Designing a minibinder against adenosylcobinamide kinase

The surface covered by the binder consists mostly of loops: one runs from a glycine-rich stretch into exposed hydrophobic residues, another forms a turn near the C-terminus, and a third lies near the N-terminus. It belongs to adenosylcobinamide kinase/adenosylcobinamide-phosphate guanylyltransferase from Bacillota, an enzyme of cobalamin biosynthesis. The binder has 77 residues and meets it with two helices.

Target sequence: MIMITGGSFQNKTAYAMKATGLTESDIIDGAVCTAKDALEAKGIRNYHTLVKRIFMSGEDPLAFTEKLCKASAEAIIMDETGSGIVPIDKNDRLIREAVGRCGCIIAQNCHTVVRVCCGIPTIIKGAEK

Starting binder: NHHTKEEEAVEEAFQLTLGNVRDQLAEYKKVLASDVSQEQKDIGEKAILGFLTSVYDYFPKYRARIARIIREVKSLQ

Structure prediction before any mutation:
Amino acid sequence: MIMITGGSFQNKTAYAMKATGLTESDIIDGAVCTAKDALEAKGIRNYHTLVKRIFMSGEDPLAFTEKLCKASAEAIIMDETGSGIVPIDKNDRLIREAVGRCGCIIAQNCHTVVRVCCGIPTIIKGAEK
Amino acid sequence: NHHTKEEEAVEEAFQLTLGNVRDQLAEYKKVLASDVSQEQKDIGEKAILGFLTSVYDYFPKYRARIARIIREVKSLQ
């Protein structure tokens, strides 16, 4: 499993497709998918938005993310929480924290983690192991 | 304290966000100073301008300040 992370607007999905060979149809949108579809998908983009949706539904996004890492996913694409807009709203800050913790779970379960900054991908985990 | 509780929250969020803006701008300037292709430099510019535009939209009170940063970025190449 590979994780592609970084700021918004970094063209992360295009990088993931090139790196994995997954097609556009292999990658579902975390902004609109069901939790069941995510567990069956090979690739998930906007995973940070799926975390938000799970959080807002009253379910545990950390537990879901641990389950996801043992399911079908080959690539997970999400925004990093430390490099974007810092929300004014307290509830959005709690969601931002949950996204960060989910990102740590994913990174621990990936053989490769890539961070995209200013359009430049950098391997921050893997390549050598 | 002559600021409301809401105004203080907005200022705090903006200052933290501005720190992230400065960090990304520093990385973009490093990209411009490197030997990467013009295509790669243009991808980097699009990325930081996209971020700056989102910051501009999110913080109405600070739009003049963000607009200045956007103009600076556009002048770098």

All structures and changes in binding described here are computed, not measured in the laboratory. Each trial mutates the reference, meaning the best design so far, and is compared with it. Mutations are always in the binder, and residues numbered above 77 are always the target's.

Trial 1. N20S and Y28I alter helix 1, where Asn20 hydrogen-bonds to the backbone of target Gly82 and Gly84 and rests against Ser83, while Tyr28 grazes Cys118. Predicted affinity is essentially unchanged, and the starting design remains the reference. Ser20 keeps the Gly82 bond and the Ser83 contact but loses Gly84. Ile28 settles against Cys118 and binder Gln24 bonds to the Ser83 backbone, gains that may offset the loss.

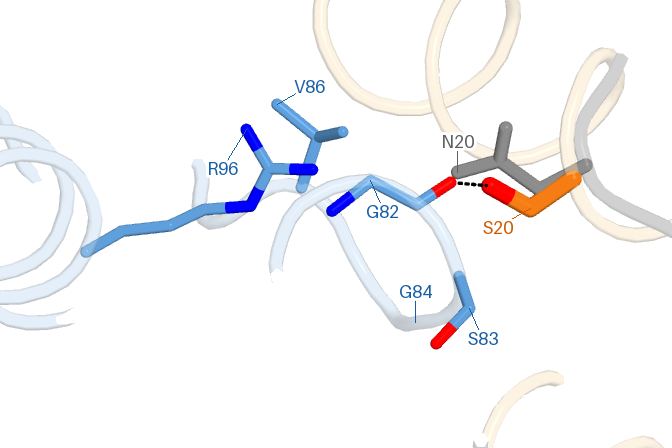
N20S beside target Gly82, Ser83 and Gly84, with the old side chain in gray, the new one in orange and target residues in blue. Each close-up shows one of several predicted models, with close polar atoms joined by dashes; the text goes by what most predictions agree on, which may be fewer bonds.

Trial 2. A13K and E27H replace helix 1 residues that touch target Ile88 and Cys117, respectively. The modelled interaction gets weaker, and the pair is dropped. His27 adds a contact with Cys118, and Lys13 reaches Val86 and Arg93. However, the lysine brings its positive charge close to that arginine, and binder Glu12 loses its salt bridge there. Repulsion is a plausible cause, though His27 may contribute.

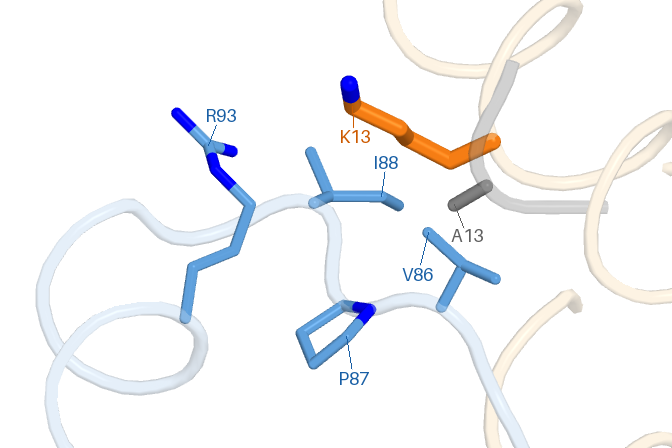
A13K with target Val86, Ile88 and Arg93.

Trial 3. E12R reverses the charge of the helix 1 glutamate paired with target Arg93, and Y28M changes the tyrosine at the edge of Cys118. The calculation shows no real preference, so the reference stands. Arg12 finds no lasting partner, while Met28 lies against Cys118 and binder Gln24 again bonds to Ser83. The salt bridge appears dispensable, as exposed ion pairs often are.

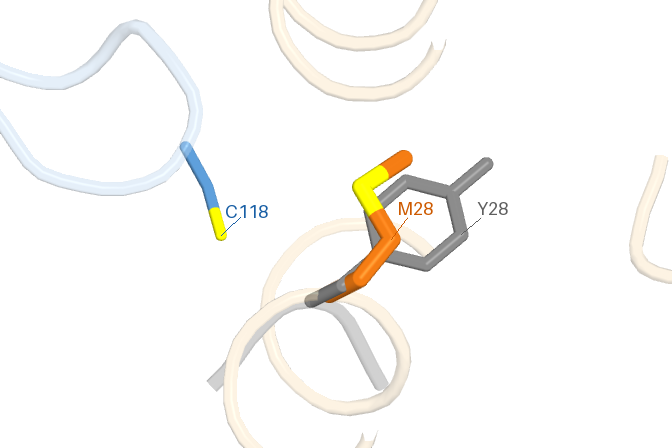
Y28M next to target Cys118.

Trial 4. A13I enlarges the helix 1 residue facing target Ile88, and L16A trims the one covering Val86. Predicted affinity falls sharply, and neither is kept. Ile13 touches both target residues, but Ala16 hardly reaches Val86, and the Glu12 salt bridge disappears. Isoleucine may be a poor substitute for the hydrophobic cover that leucine provides one turn along, or may itself fit badly.

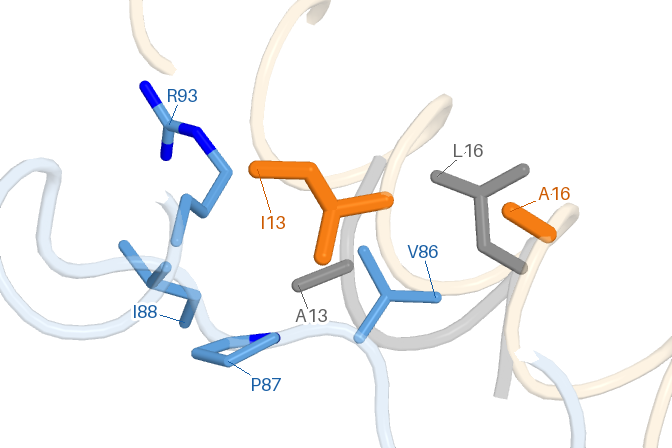
A13I and L16A with target Val86, Pro87, Ile88 and Arg93.

Trial 5. The mutations are T17D in helix 1 and F51H in helix 2. Thr17 contacts target Ile85 and hydrogen-bonds to the Val86 backbone, while Phe51 lies over Gly84. This variant underperforms badly in silico and is discarded. Asp17 retains the bond and His51 shifts to Ser83, but binder Asn20 loses its hold on Gly82 through Gly84. Gains elsewhere, including a salt bridge from binder Glu27 to Arg115, do not compensate. Placing a carboxylate against hydrophobic side chains is probably costly.

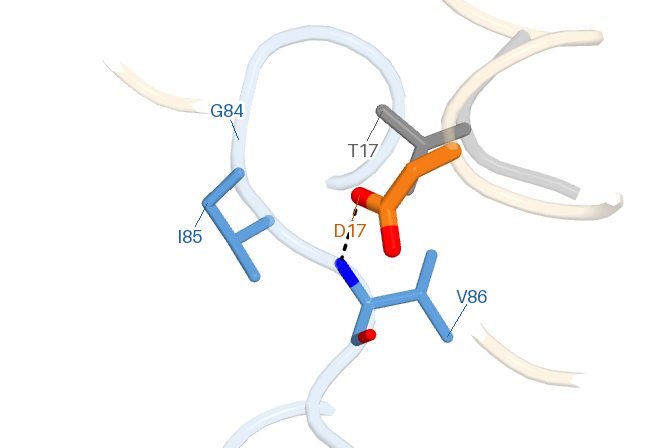
T17D with target Gly84, Ile85 and Val86.

Trial 6. E12A removes the salt bridge to target Arg93, and A47L enlarges a helix 2 alanine that skims target Phe9, Gln10 and Cys118. The calculation disfavors the pair, leaving the reference in place. Ala12 has no steady contact. Leu47 presses against Cys118, and binder Gln40 loses its bond to the Gly119 backbone. Since trial 3 tolerates loss of the salt bridge, crowding by leucine is the likelier explanation.

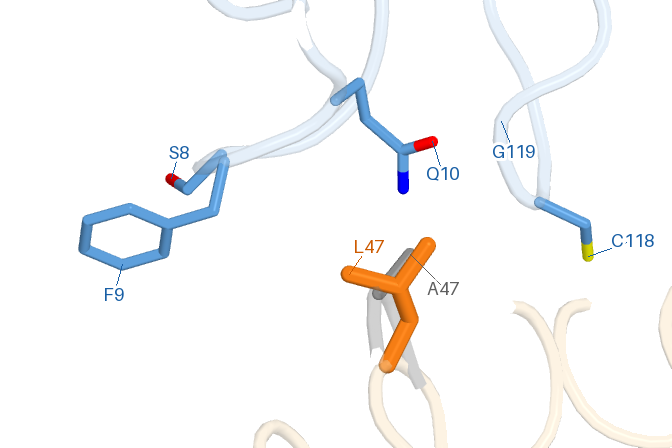
A47L among target Phe9, Gln10, Cys118 and Gly119.

Trial 7. F51Y and Y58E change helix 2. Phe51 covers target Gly84, while Tyr58 spans Ile85, Pro87 and Ile88 and hydrogen-bonds to the Ile88 backbone. The modelled interaction becomes much weaker, and both are set aside. Tyr51 gains a bond to the Gly84 backbone, but binder Asn20 loses its bond to Gly82, and Glu58 touches only Ile85. Exchanging a broad ring for a charge on this hydrophobic patch probably explains much of the decline.

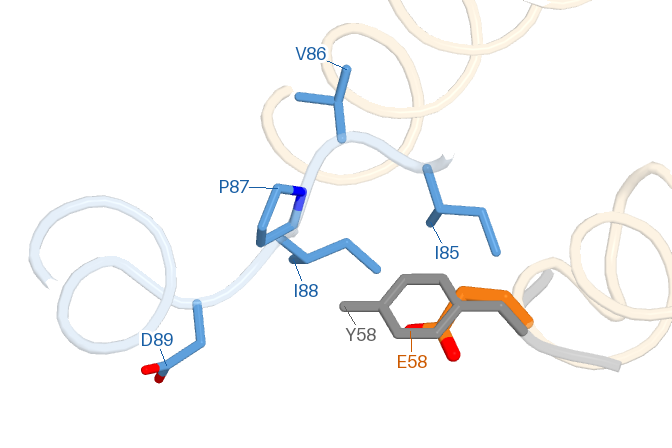
Y58E with target Ile85, Pro87 and Ile88.

Trial 8. V10I lengthens a helix 1 side chain touching target Ile88, and F51S removes the ring over Gly84. Predicted affinity holds about level, and the reference is unchanged. Ile10 still meets Ile88, Ser51 only brushes target Ser8 and Phe9, and binder Val55 parts from Ile85. Unless Ile10 masks a loss, the ring at position 51 contributes little.

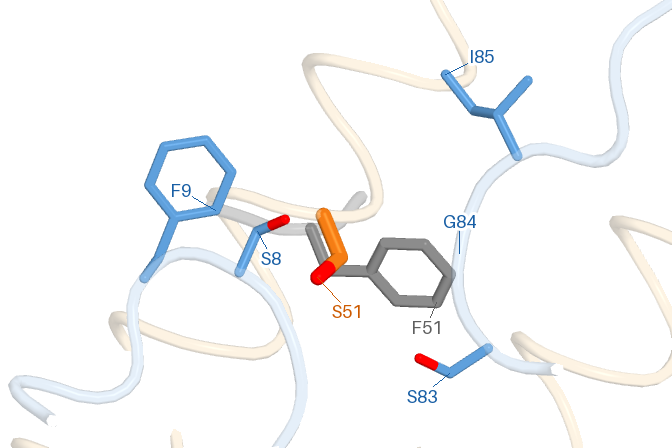
F51S with target Ser8, Phe9, Gly84 and Ile85.

Trial 9. A13W and L16W put tryptophans on successive turns of helix 1, replacing the residues against target Ile88 and Val86. The variant is strongly disfavored by the calculation and goes no further. It cannot be placed reliably on the target, so its contacts are unknown. Neighboring indole rings may be too bulky for this site.

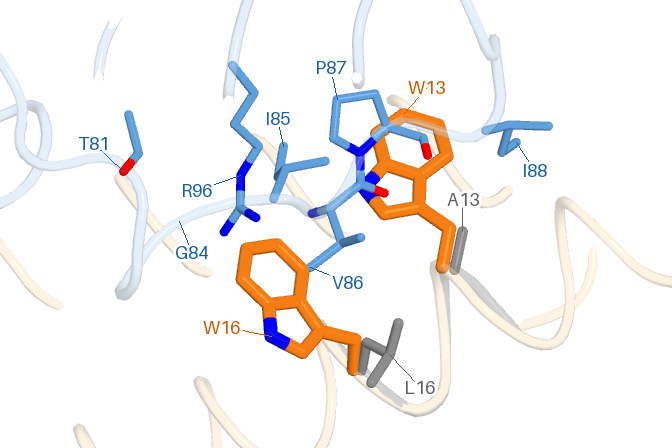
A13W and L16W, overlaid on the reference pose, near target Ile85, Val86, Pro87 and Ile88.

Trial 10. A13Y replaces the alanine against target Ile88. Q40N shortens a helix 2 glutamine that bonds to the Gly119 backbone and touches Ile120. The variant outperforms the reference in silico and replaces it, carrying both mutations forward. Tyr13 lies across Val86, Ile88 and Arg93 and hydrogen-bonds to the arginine, whose salt bridge with binder Glu12 is lost. Asn40 keeps Ile120 and bonds to the Cys118 backbone instead. Nearby, binder Glu27 pairs with Arg115, Val31 meets Cys118 and Val36 meets Ile120. Both ends of the interface seem to fit more closely, so neither mutation can take sole credit.

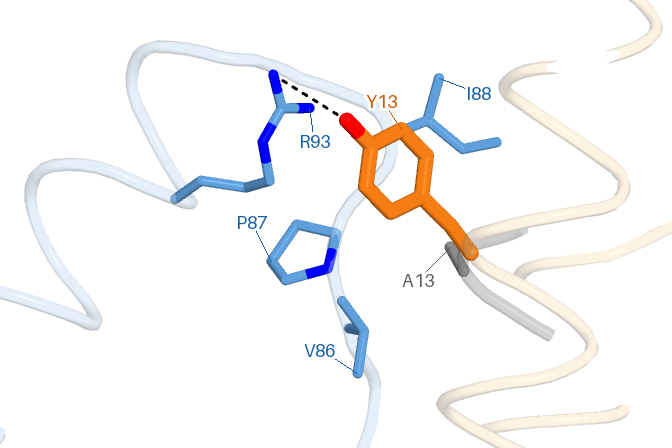
A13Y with target Val86, Pro87, Ile88 and Arg93.

Trial 11. G44Y and F51W enlarge helix 2 at a glycine just within reach of target Cys118 and at the phenylalanine over Gly84. Predicted affinity drops steeply, and the reference is retained. No dependable arrangement of the complex emerges. Either ring could hold the helix away from the target, since both positions face closely approaching loops.

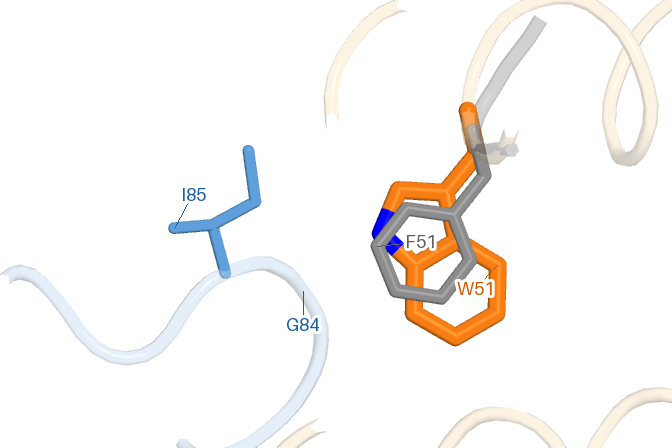
F51W, overlaid on the reference pose, with target Gly84 and Ile85.

Trial 12. F51L changes the residue over target Gly84, and S54D changes a helix 2 serine in slight contact with Ile85. The modelled interaction gets stronger, and this design, with both mutations, becomes the reference. Leu51 still covers Gly84, while Asp54 lies against target Phe9. Binder Asn20 now also nestles against Gly84, and Val31 reaches Ile120. The smaller leucine may let the helices sit closer, and aspartate may suit the weakly positive edge of the phenyl ring, but their effects are not separated.

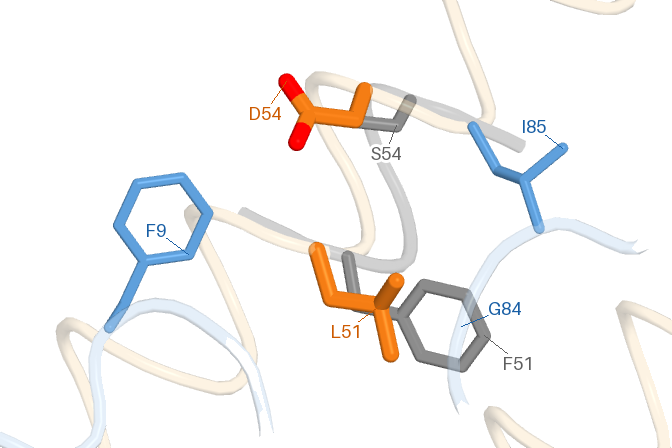
F51L and S54D with target Phe9, Gly84 and Ile85.

Trial 13. I43Q replaces a helix 2 isoleucine in contact with target Asn11, Cys118 and Gly119, and L51F restores the ring over Gly84. Predicted affinity falls, so neither is adopted. Gln43 only skims its neighbors. Phe51 still covers Gly84, but binder Asn20 loses its close packing there. Despite new contacts elsewhere, such as binder Tyr13 with Pro87, the loss of a compact hydrophobic group at 43 and the added bulk at 51 may both hurt.

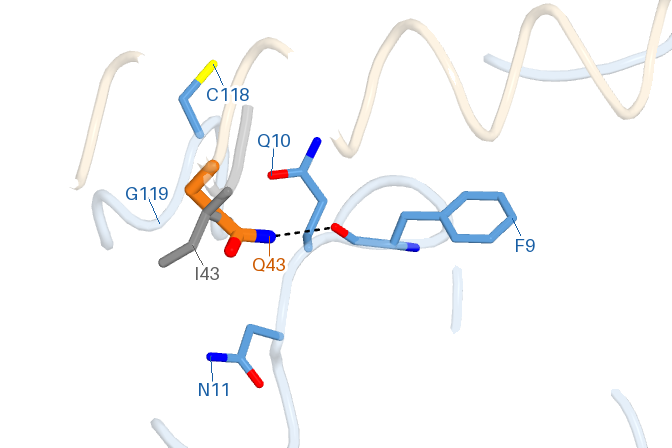
I43Q with target Phe9, Asn11, Cys118 and Gly119.

Trial 14. A47V adds a branch to the alanine now touching target Phe9, and F59L changes the loop residue after helix 2 that contacts Ile88. The calculation disfavors this pair heavily, and it is dropped. The binder's position becomes uncertain, leaving no contacts to explain the result. Crowding at 47 would agree with trial 6, but the missing ring at 59 could matter as much.

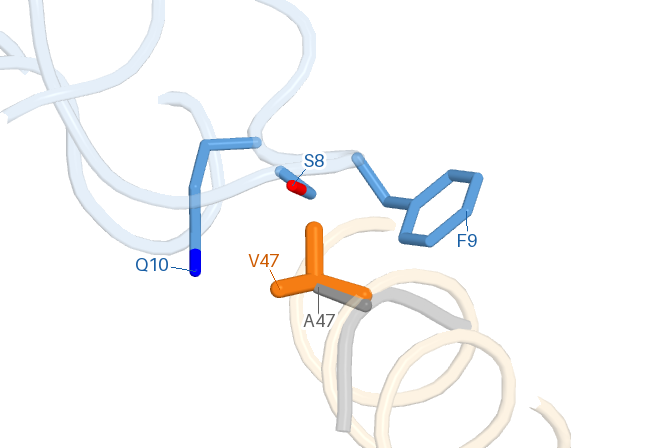
A47V, overlaid on the reference pose, near target Ser8, Phe9 and Gln10.

Trial 15. V10Y and T17P alter helix 1, where Val10 touches target Ile88 and Thr17 contacts Ile85 and bonds to the Val86 backbone. The variant falls far behind in silico and is not retained. Its docking is unresolved. Proline removes the hydrogen-bonding hydroxyl and tends to bend a helix, which makes it the natural suspect, although Tyr10 may also be too large.

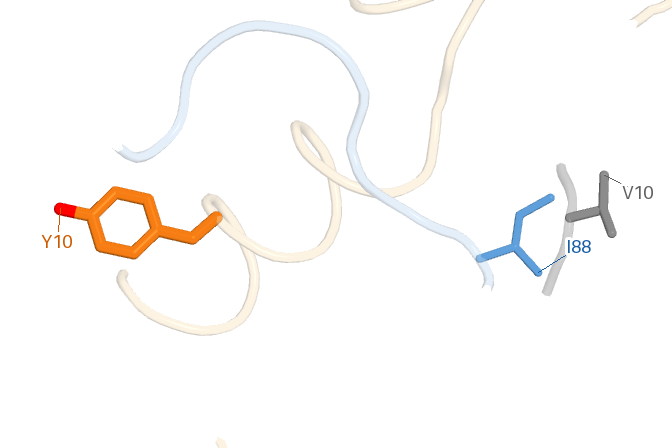
V10Y, overlaid on the reference pose, beside target Ile88.

Trial 16. Y13V shrinks the tyrosine spanning target Val86, Ile88 and Arg93, while G44W enlarges the glycine near Cys118. The modelled interaction is far weaker, and the reference stays. Again the calculation settles on no trustworthy complex. Valine cannot supply the bond to Arg93, and the result resembles trial 11, which also puts a ring at 44, suggesting little room there.

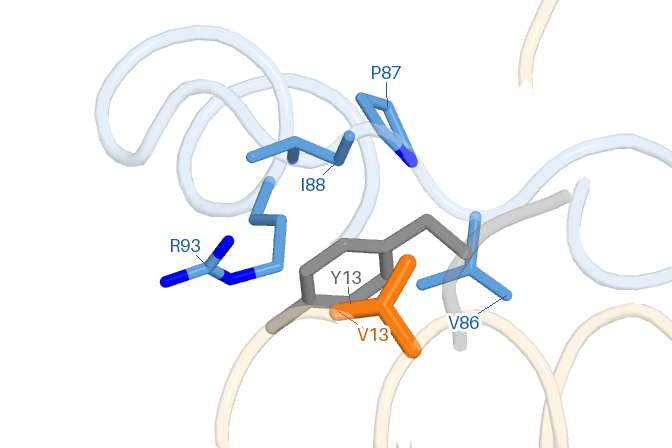
Y13V with target Val86, Ile88 and Arg93.

Trial 17. N40Q and D54S restore starting residues in helix 2, removing the asparagine bonded to target Cys118 and the aspartate against target Phe9. Predicted affinity falls a long way, and both reversions are rejected. Gln40 bonds to Gly119 again, and Ser54 makes only glancing contacts. Binder Glu27 loses Arg115, and Val31 loses Cys118 and Ile120. The longer amide may push this end of the binder outward, while the loosened Phe9 contact may add to the cost.

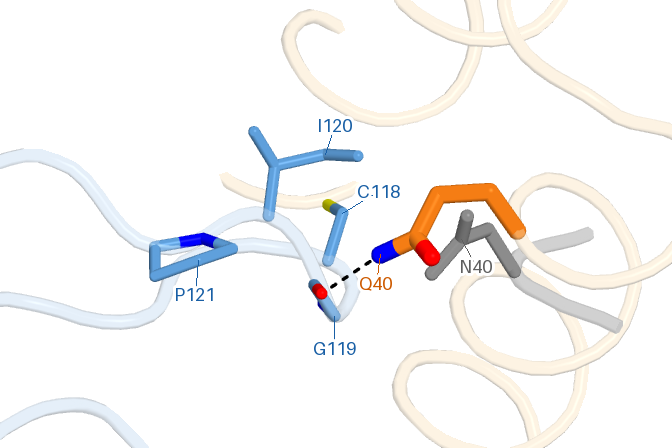
N40Q with target Cys118, Gly119 and Ile120.

Trial 18. Y13A removes the ring lying across target Val86, Ile88 and Arg93, and N40Q again lengthens the residue bonded to Cys118. The variant underperforms in silico, so the reference is kept. Ala13 touches only Ile88, and Gln40 returns to Gly119. Binder Glu27 loses Arg115, Val36 loses Ile120, and Ile43 loses target Asn11. The salt bridge vanishes in both N40Q variants, suggesting that asparagine helps seat this region, though neither trial tests it alone.

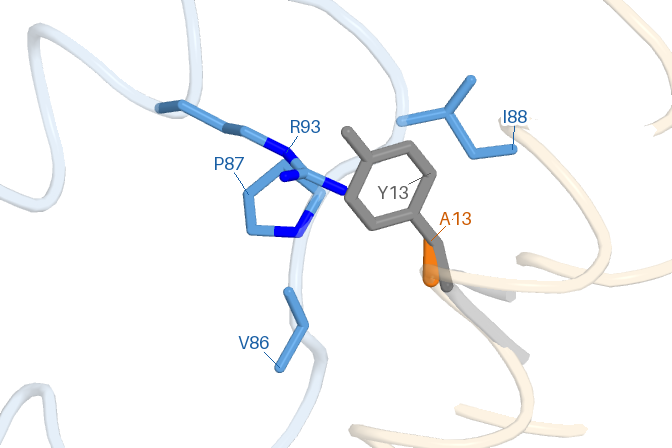
Y13A with target Val86, Ile88 and Arg93.

The best design overall is that of trial 12, carrying A13Y, Q40N, F51L and S54D. Its interface is modelled with confidence, and its predicted binding is far stronger than that of the starting design.

Final binder: NHHTKEEEAVEEYFQLTLGNVRDQLAEYKKVLASDVSQENKDIGEKAILGLLTDVYDYFPKYRARIARIIREVKSLQ

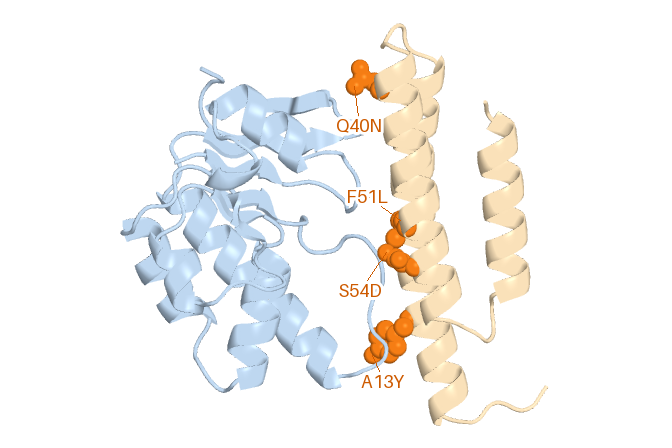
The final complex, with the target in pale blue, the binder in pale orange and the side chains that differ from the start as orange spheres.

Although mutations tested in pairs leave individual contributions uncertain, the predictions favor a binder that covers the target's hydrophobic stretch from Ile85 to Ile88 while hydrogen-bonding to exposed backbone. Binder Val10, Leu16, Val55, Tyr58 and Phe59 supply the nonpolar cover, and Tyr13 adds a ring whose hydroxyl reaches Arg93. Small neutral polar residues, Thr17 and Asn20, suit the backbone from Gly82 to Val86.

Around target Cys118 and Ile120, the predictions favor the short amide of binder Asn40, the compact hydrophobic side chains of Val31, Val36 and Ile43, and Glu27 opposite Arg115. Along helix 2, the preferred combination keeps Gly44 and Ala47 small, with a medium-sized Leu51 over Gly84 and Asp54 beside target Phe9. Binder positions 12 and 28 appear tolerant. The disfavored designs point to what to avoid: positive charge at 13, acids at 17 or 58, proline in helix 1, alanine at 16, paired tryptophans at 13 and 16, and added bulk at 44, 47 or 51.